# Substitutions in a nanobody against a C-X-C motif chemokine

The target was a C-X-C motif chemokine from Boreoeutheria.

Target sequence: GPVAAVVRELRCVCLSTTPGVHPKMVTNLQVIAAGPQCSKVEVVASLKNGKEVCLDPEAPLIKKIVQKILDGYLPL

Starting nanobody, numbered sequentially: QVQLQESGGGLVQAGGSLRLSCAASGTIFSDYSYGWYRQAPGKQREWVAGIDIVGGTVYADFVKGRFTISRDNAKNTVFLQMNSLKPEDTAVYYCNRDAYFPWLDDTPWGKGTQVTVSS

Predicted complex (target, then binder):
């Protein structure tokens, strides 16, 4: 059948971002690069209570993390 | 560069109260999360409480409702209200910006403010 290049919907994981998450509540950060599914960088935080939230990639400390990961810098 | 100045410490009897202040300069204060830390002689510095950019708070288990962290963005200041103080709370108290990883933020520690709780 036809390969439906137009079948895939662009879908971001994050519907909105949460500005108010203290770093001590976060157990893991996942940076998702811009791509076919989402035209913007997304940052997903796993919290101590087992929930996941989205952080603003442009927030100052988040921006530093995103920059280092996307430029190939690794955490210590 | 970013500078942090702690104040409000002193000598207080057990059961008493103190309010600590932390003035931040050289930074856009409202853009960051902050935390209070303490260090008793011969011990490692330990985290006490934190506050995020919208005022959400988190506390170490040992606080047990005795301390309240707050912030005033207009004054570039973080506060720690300490009630029901115990001799075990004796330490130098410091504030700093909290980061998701230690290597992300190299803000120097301030001089701290001494809290001494007598029995």

Every structure and binding outcome here came from prediction, and nothing was measured.

## Round 1: Ile53Val/Ala99Gln

The binder's Ile53, in CDR2, rested against the target's Pro19, while Ala99, in CDR3, grazed target Pro23 and Leu61. The variant ranked better than the starting design and became the parent. Val53 and Gln99 kept the same partners, and binder Leu104 lost touch with target Lys64, so the contacts did not explain the gain.

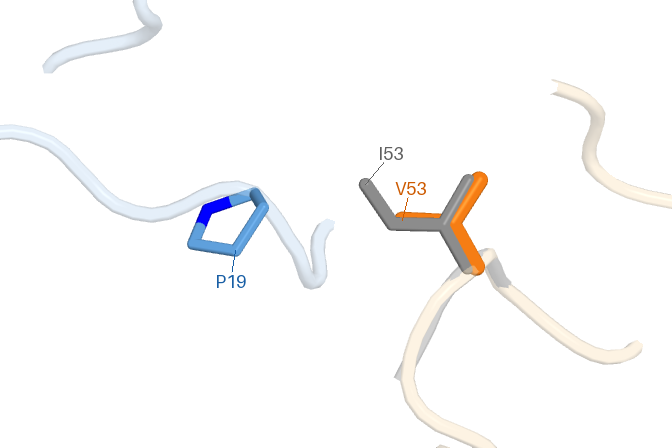
Ile53Val beside target Pro19, with the old side chain gray, the new one orange and target residues blue. Here and below, any dashes link polar atoms that lie close in one sampled model; the text counts only contacts that most of the models share.

## Round 2: Asp52Glu/Leu104Val

Asp52 in CDR2 lay against the target's loop residues Gly20 and His22, and Leu104 in CDR3 touched its helical Ile65. This pair came out far behind the parent, with no reliable placement on the target. The longer acid may have crowded the loop, or the shorter valine may have fallen short of the helix.

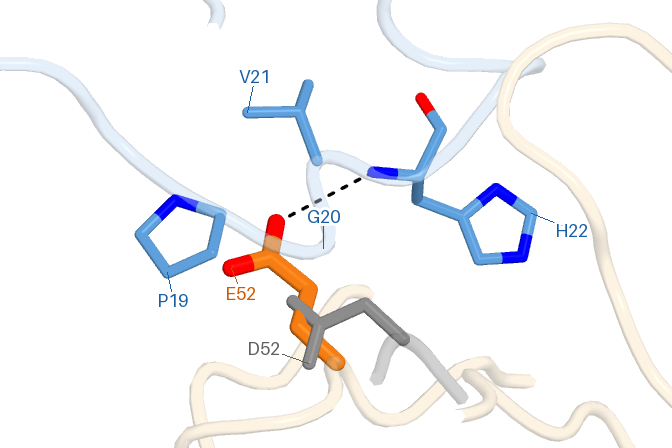
Asp52Glu with target Pro19, Gly20, Val21 and His22.

## Round 3: Gly50Val/Tyr100His

Gly50 in CDR2 only brushed target His22. Tyr100 in CDR3 hydrogen-bonded to the target's Val21 backbone and nestled among Pro23, Val26, Leu29, Leu55, Leu61, Ile62 and Ile65. The predicted effect was strongly negative, and the binding mode became uncertain. Histidine, smaller and more polar, probably suited that hydrophobic patch poorly, though valine could also have crowded His22.

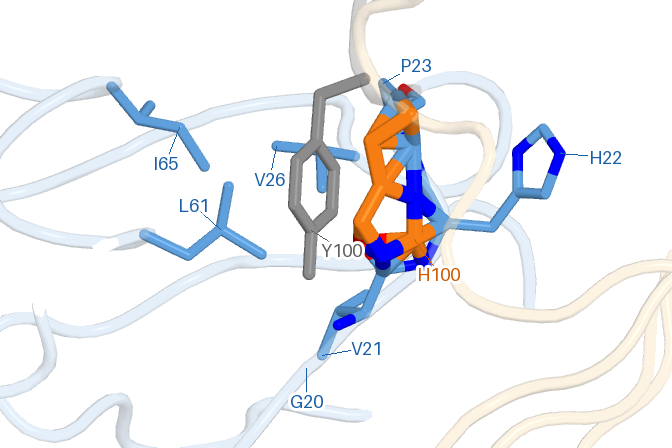
Tyr100His among target residues including Val21, Pro23, Val26, Leu61 and Ile65.

## Round 4: Asp52Gln/Asp98Thr

Both binder aspartates met target His22: Asp52 also touched Gly20, while Asp98 in CDR3 hydrogen-bonded to the histidine and leaned on Pro23. Replacing them was predicted to destabilize the complex severely, and no dependable pose emerged. Losing the carboxylates around His22 was a plausible cause, although their separate contributions could not be resolved.

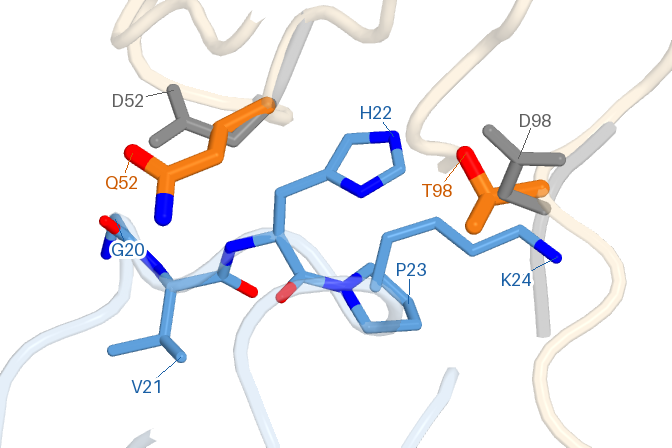
Asp52Gln/Asp98Thr laid onto the parent's pose, near target Gly20, His22 and Pro23.

## Round 5: Asp52Glu/Tyr100Arg

These substitutions changed Asp52, beside target Gly20 and His22, and Tyr100, which linked the target's Val21 backbone to its hydrophobic patch. The variant ranked far worse and could not be placed with confidence. Arginine would have brought a charge among nonpolar side chains, but Glu52 had already appeared in an unfavorable pair and remained suspect too.

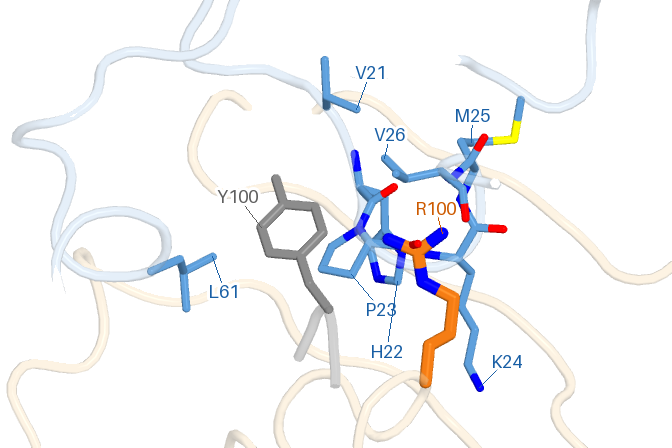
Tyr100Arg laid onto the parent's pose, with target residues including Val21, Pro23, Val26 and Leu61.

## Round 6: Val54Gln/Gln99Ile

Val54 in CDR2 sat against target Pro19, and Gln99 skimmed target Pro23 and Leu61. The change was predicted to impair binding greatly, leaving no trustworthy model of the complex. Such modest contacts did not account for so large a loss. One possibility was that β-branched Ile99 disturbed the backbone between Asp98 and Tyr100.

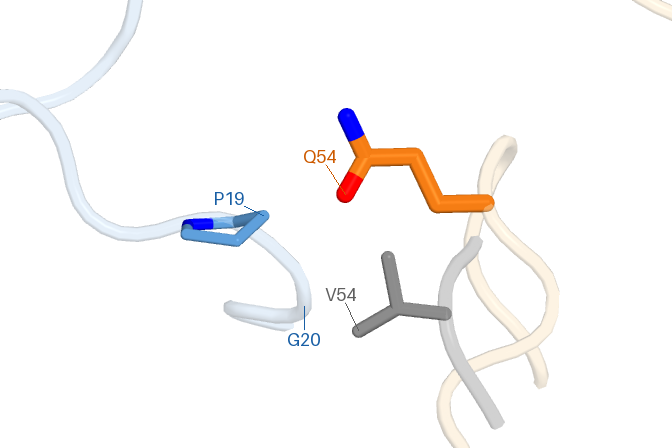
Val54Gln next to target Pro19 and Gly20.

## Round 7: Tyr100Arg/Leu104Phe

In the parent's CDR3, Tyr100 covered the target's hydrophobic patch and bonded to its Val21 backbone, while Leu104 met Ile65 at the edge of that patch. The pair fell far behind in the prediction, without a settled pose. This repeated the outcome of the earlier Arg100 variant and strengthened the case against a charge there, leaving the effect of Phe104 unclear.

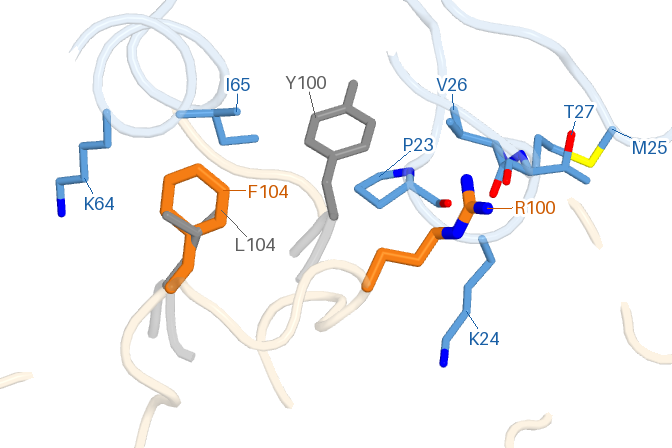
Tyr100Arg/Leu104Phe laid onto the parent's pose, near target Pro23, Val26, Lys64 and Ile65.

## Round 8: Ser33Leu/Tyr100Leu

Ser33 in CDR1 touched target Pro23, which Tyr100 also contacted as part of the hydrophobic patch. With leucine at both positions, the design ranked far below the parent and its orientation was unresolved. Leu100 was nonpolar but had neither the ring nor the hydroxyl of tyrosine, and Leu33 may have been too bulky beside the proline.

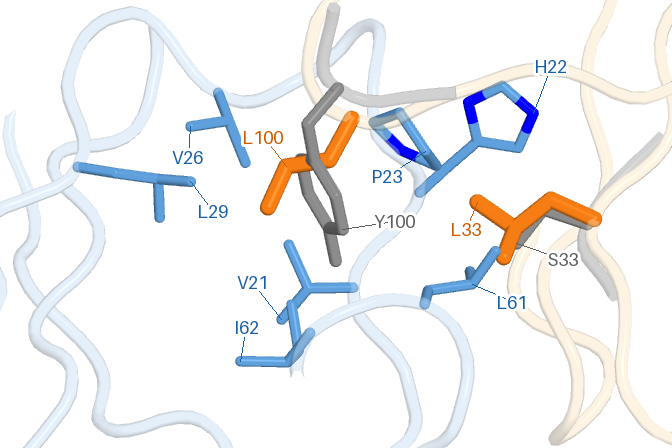
Ser33Leu/Tyr100Leu laid onto the parent's pose, with target residues including Val21, Pro23, Val26 and Leu61.

## Round 9: Gln99Leu/Tyr100Leu

Here the Tyr100 substitution was paired with one at Gln99, which lightly touched target Pro23 and Leu61. The predicted effect was negative, and the parent stayed.

Leu100 retained target Pro23, Val26 and Ile65 but lost the Val21 hydrogen bond and the rest of the patch, while Leu99 only grazed Pro23. Binder Leu104 left target Ile65, and framework Tyr37 gained target Lys24. Hydrophobicity alone apparently could not replace tyrosine's reach and hydrogen bond. The milder loss than in round 8 also suggested that Leu33 had done harm there.

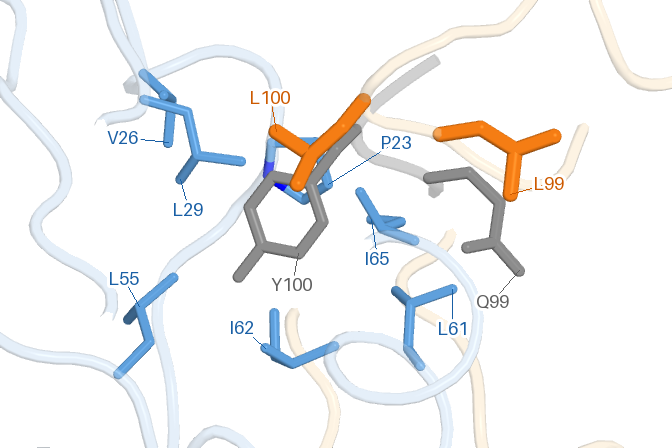
Gln99Leu/Tyr100Leu facing target Pro23, Val26, Leu29, Leu55, Leu61, Ile62 and Ile65.

## Round 10: Tyr32Asp/Leu104Ile

Tyr32 in CDR1 lay against target Leu61, and Leu104 against Ile65 in the same helix. This variant came out ahead in the prediction and became the new parent.

Ile104 contacted target Lys64 as well as Ile65, whereas Asp32 only brushed Leu61 and Lys64. A closer fit to the helix, or an acid near the lysine, may have helped, though neither substitution was tested alone. The gain came even though binder Arg97 now lay near the similarly charged Lys64.

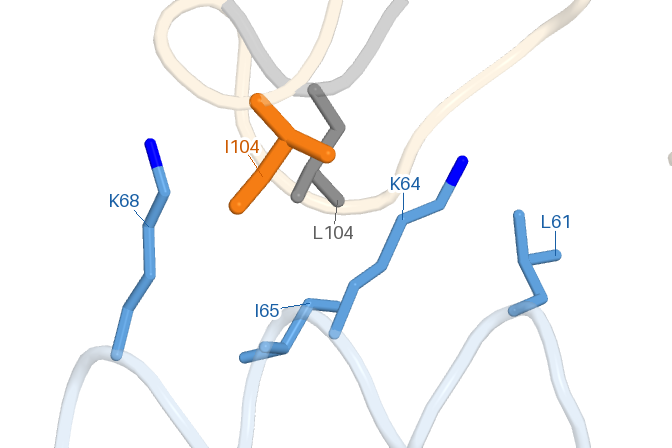
Leu104Ile alongside target Leu61, Lys64, Ile65 and Lys68.

## Round 11: Asp98Lys/Ile104Met

Asp98 hydrogen-bonded to target His22 and touched Pro23, while Ile104 rested on target Lys64 and Ile65. The substitutions were predicted to destabilize the complex heavily, and no convincing pose remained. Lysine reversed the charge beside His22 and near target Lys24, which seemed the likelier problem, although flexible Met104 may have contributed.

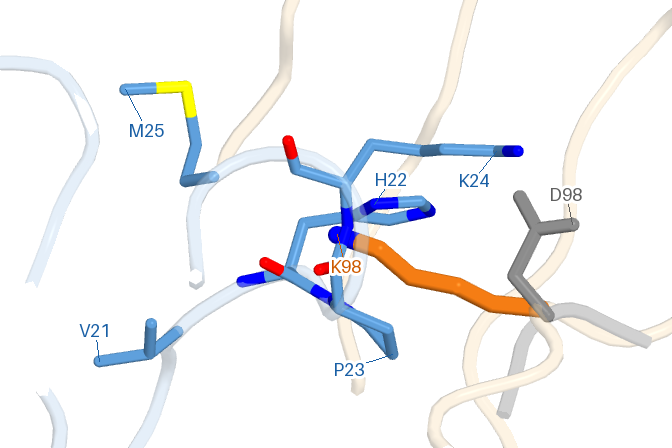
Asp98Lys laid onto the parent's pose, by target His22, Pro23 and Lys24.

## Round 12: Tyr34His/Asp98Tyr

Tyr34 in CDR1 made a backbone hydrogen bond with target His22, the residue that Asp98 also bonded. The variant ranked much worse, with its position on the target in doubt. A backbone bond can in principle survive a side-chain change, so suspicion fell more on exchanging a compact carboxylate for a large ring.

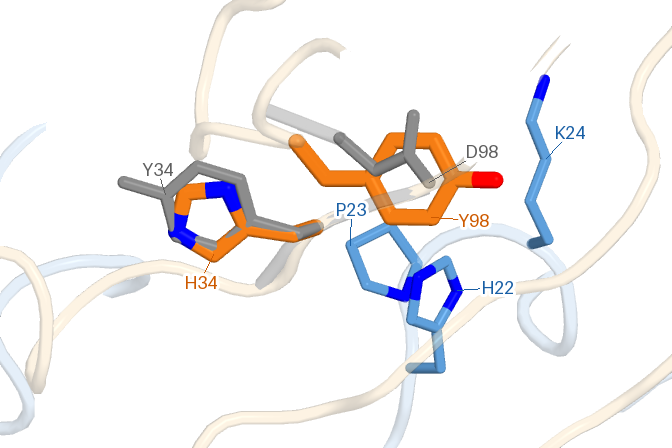
Tyr34His/Asp98Tyr laid onto the parent's pose, around target His22, Pro23 and Lys24.

## Round 13: Val58Ile/Gln99Tyr

Val58 in CDR2 contacted target His22 and Met25, and Gln99 now glanced off target Pro23, Leu61 and Lys64. This pair was predicted to impair binding and was not kept. Ile58 added target Lys24 to its partners, Tyr99 settled against Leu61 alone, and binder Ile104 lost Lys64. The ring may have shifted CDR3 along the helix, offsetting any benefit from the added contact.

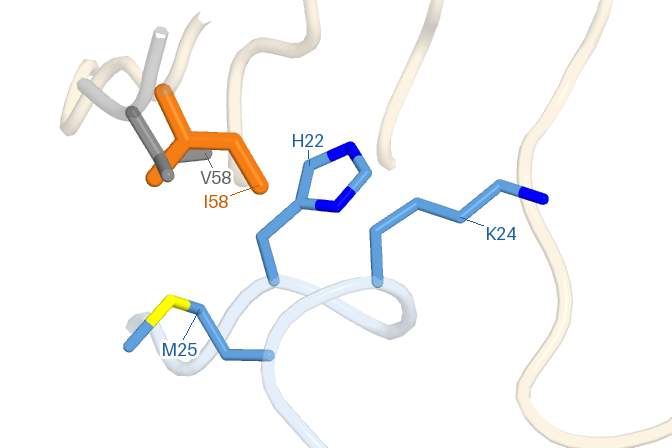
Val58Ile against target His22, Lys24 and Met25.

## Round 14: Val58Gln/Gln99Asn

The same positions changed again: Val58, on target His22 and Met25, and Gln99, loosely beside Pro23, Leu61 and Lys64. The design came out far behind the parent. Gln58 kept Met25 but lost His22, Asn99 skimmed Pro23, Leu61 and Ile65, and binder Ile104 again let go of Lys64. A polar side chain at 58 probably covered the histidine less well than valine or isoleucine, though Asn99 could have shared the blame.

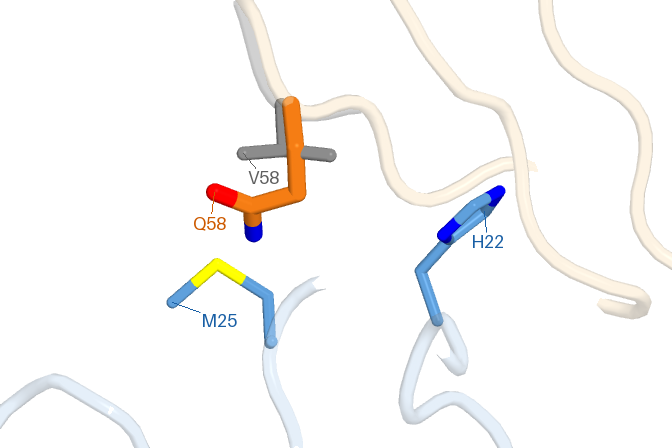
Val58Gln near target His22 and Met25.

## Round 15: Ser33Thr/Gly50Pro

Ser33 lay against target Pro23, and Gly50 made marginal contact with target His22. The predicted effect was sharply negative, and the binder had no well-defined placement. Proline could have distorted the strand leading into the CDR2 loop, and threonine added a branch where space may have been tight.

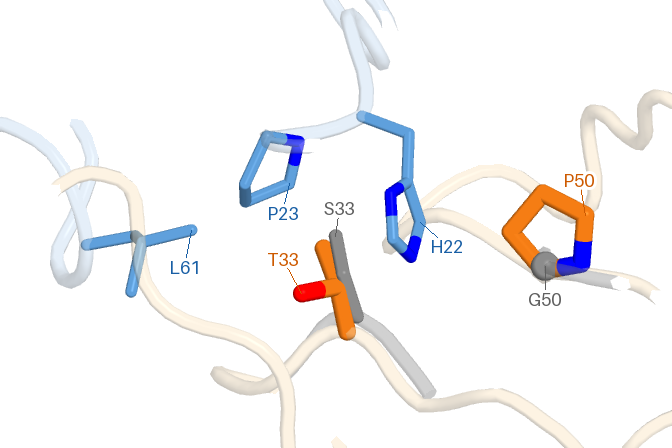
Ser33Thr/Gly50Pro with target His22, Pro23 and Leu61.

## Round 16: Ser33Ala/Phe101Ile

Ser33 touched target Pro23, and Phe101 in CDR3 lay across target Leu29 and Ile65. This combination was predicted to improve binding and replaced the parent.

Ala33 kept Pro23, Ile101 kept only Ile65, and Tyr100 also lost Leu29, so added contacts did not explain the gain. A small nonpolar side chain may have suited the proline, consistent with the poor showing of the Leu33 and Thr33 variants, but Ile101 could equally have been responsible.

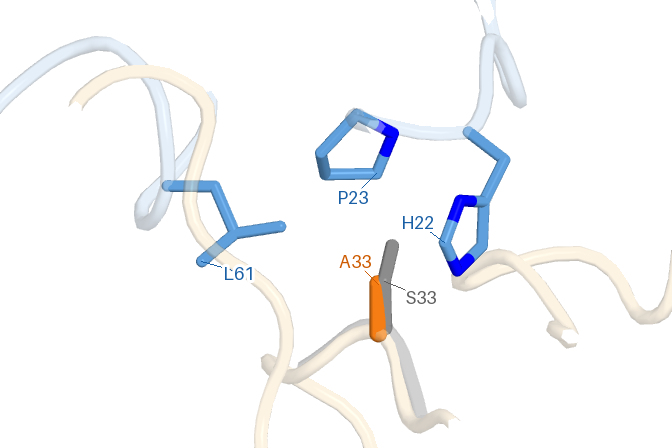
Ser33Ala beside target His22, Pro23 and Leu61.

## The final design and what the target favors

The round 16 design was the best overall, ranking far better than the start, with a confidently predicted interface. It carried Tyr32Asp/Ser33Ala/Ile53Val/Ala99Gln/Phe101Ile/Leu104Ile.

Final sequence: QVQLQESGGGLVQAGGSLRLSCAASGTIFSDDAYGWYRQAPGKQREWVAGIDVVGGTVYADFVKGRFTISRDNAKNTVFLQMNSLKPEDTAVYYCNRDQYIPWIDDTPWGKGTQVTVSS

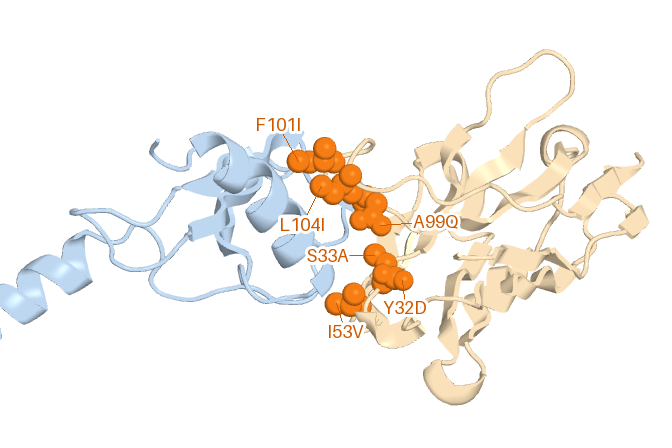
The final complex, with the target pale blue, the binder pale orange and the side chains that differ from the start as orange spheres.

The predictions favored tyrosine at binder position 100, bonding to the target's Val21 backbone and covering Pro23, Val26, Leu55, Leu61, Ile62 and Ile65. Around target His22, they favored aspartates at binder positions 52 and 98, the backbone bond from Tyr34, and a compact hydrophobe such as valine at 58. Every variant that replaced Asp52, Asp98 or Tyr100 ranked worse, although each carried another substitution too.

Along the target helix, the preferred design placed Ile101 on Ile65 and Ile104 on Lys64, Ile65 and Lys68, with binder Asp105 forming a salt bridge to Lys64 and Asp31 touching Pro60. Framework Tyr37 and Trp47 met target Lys24. Alanine at 33 and glycine at 50 kept the binder's surface low opposite Pro23 and His22. Glutamine was favored at 99, for reasons its light contacts did not reveal.

On this evidence, the predictions argued against positive charge at 98 or 100, a smaller side chain at 100, added bulk at 33 or 50, and a polar residue at 58.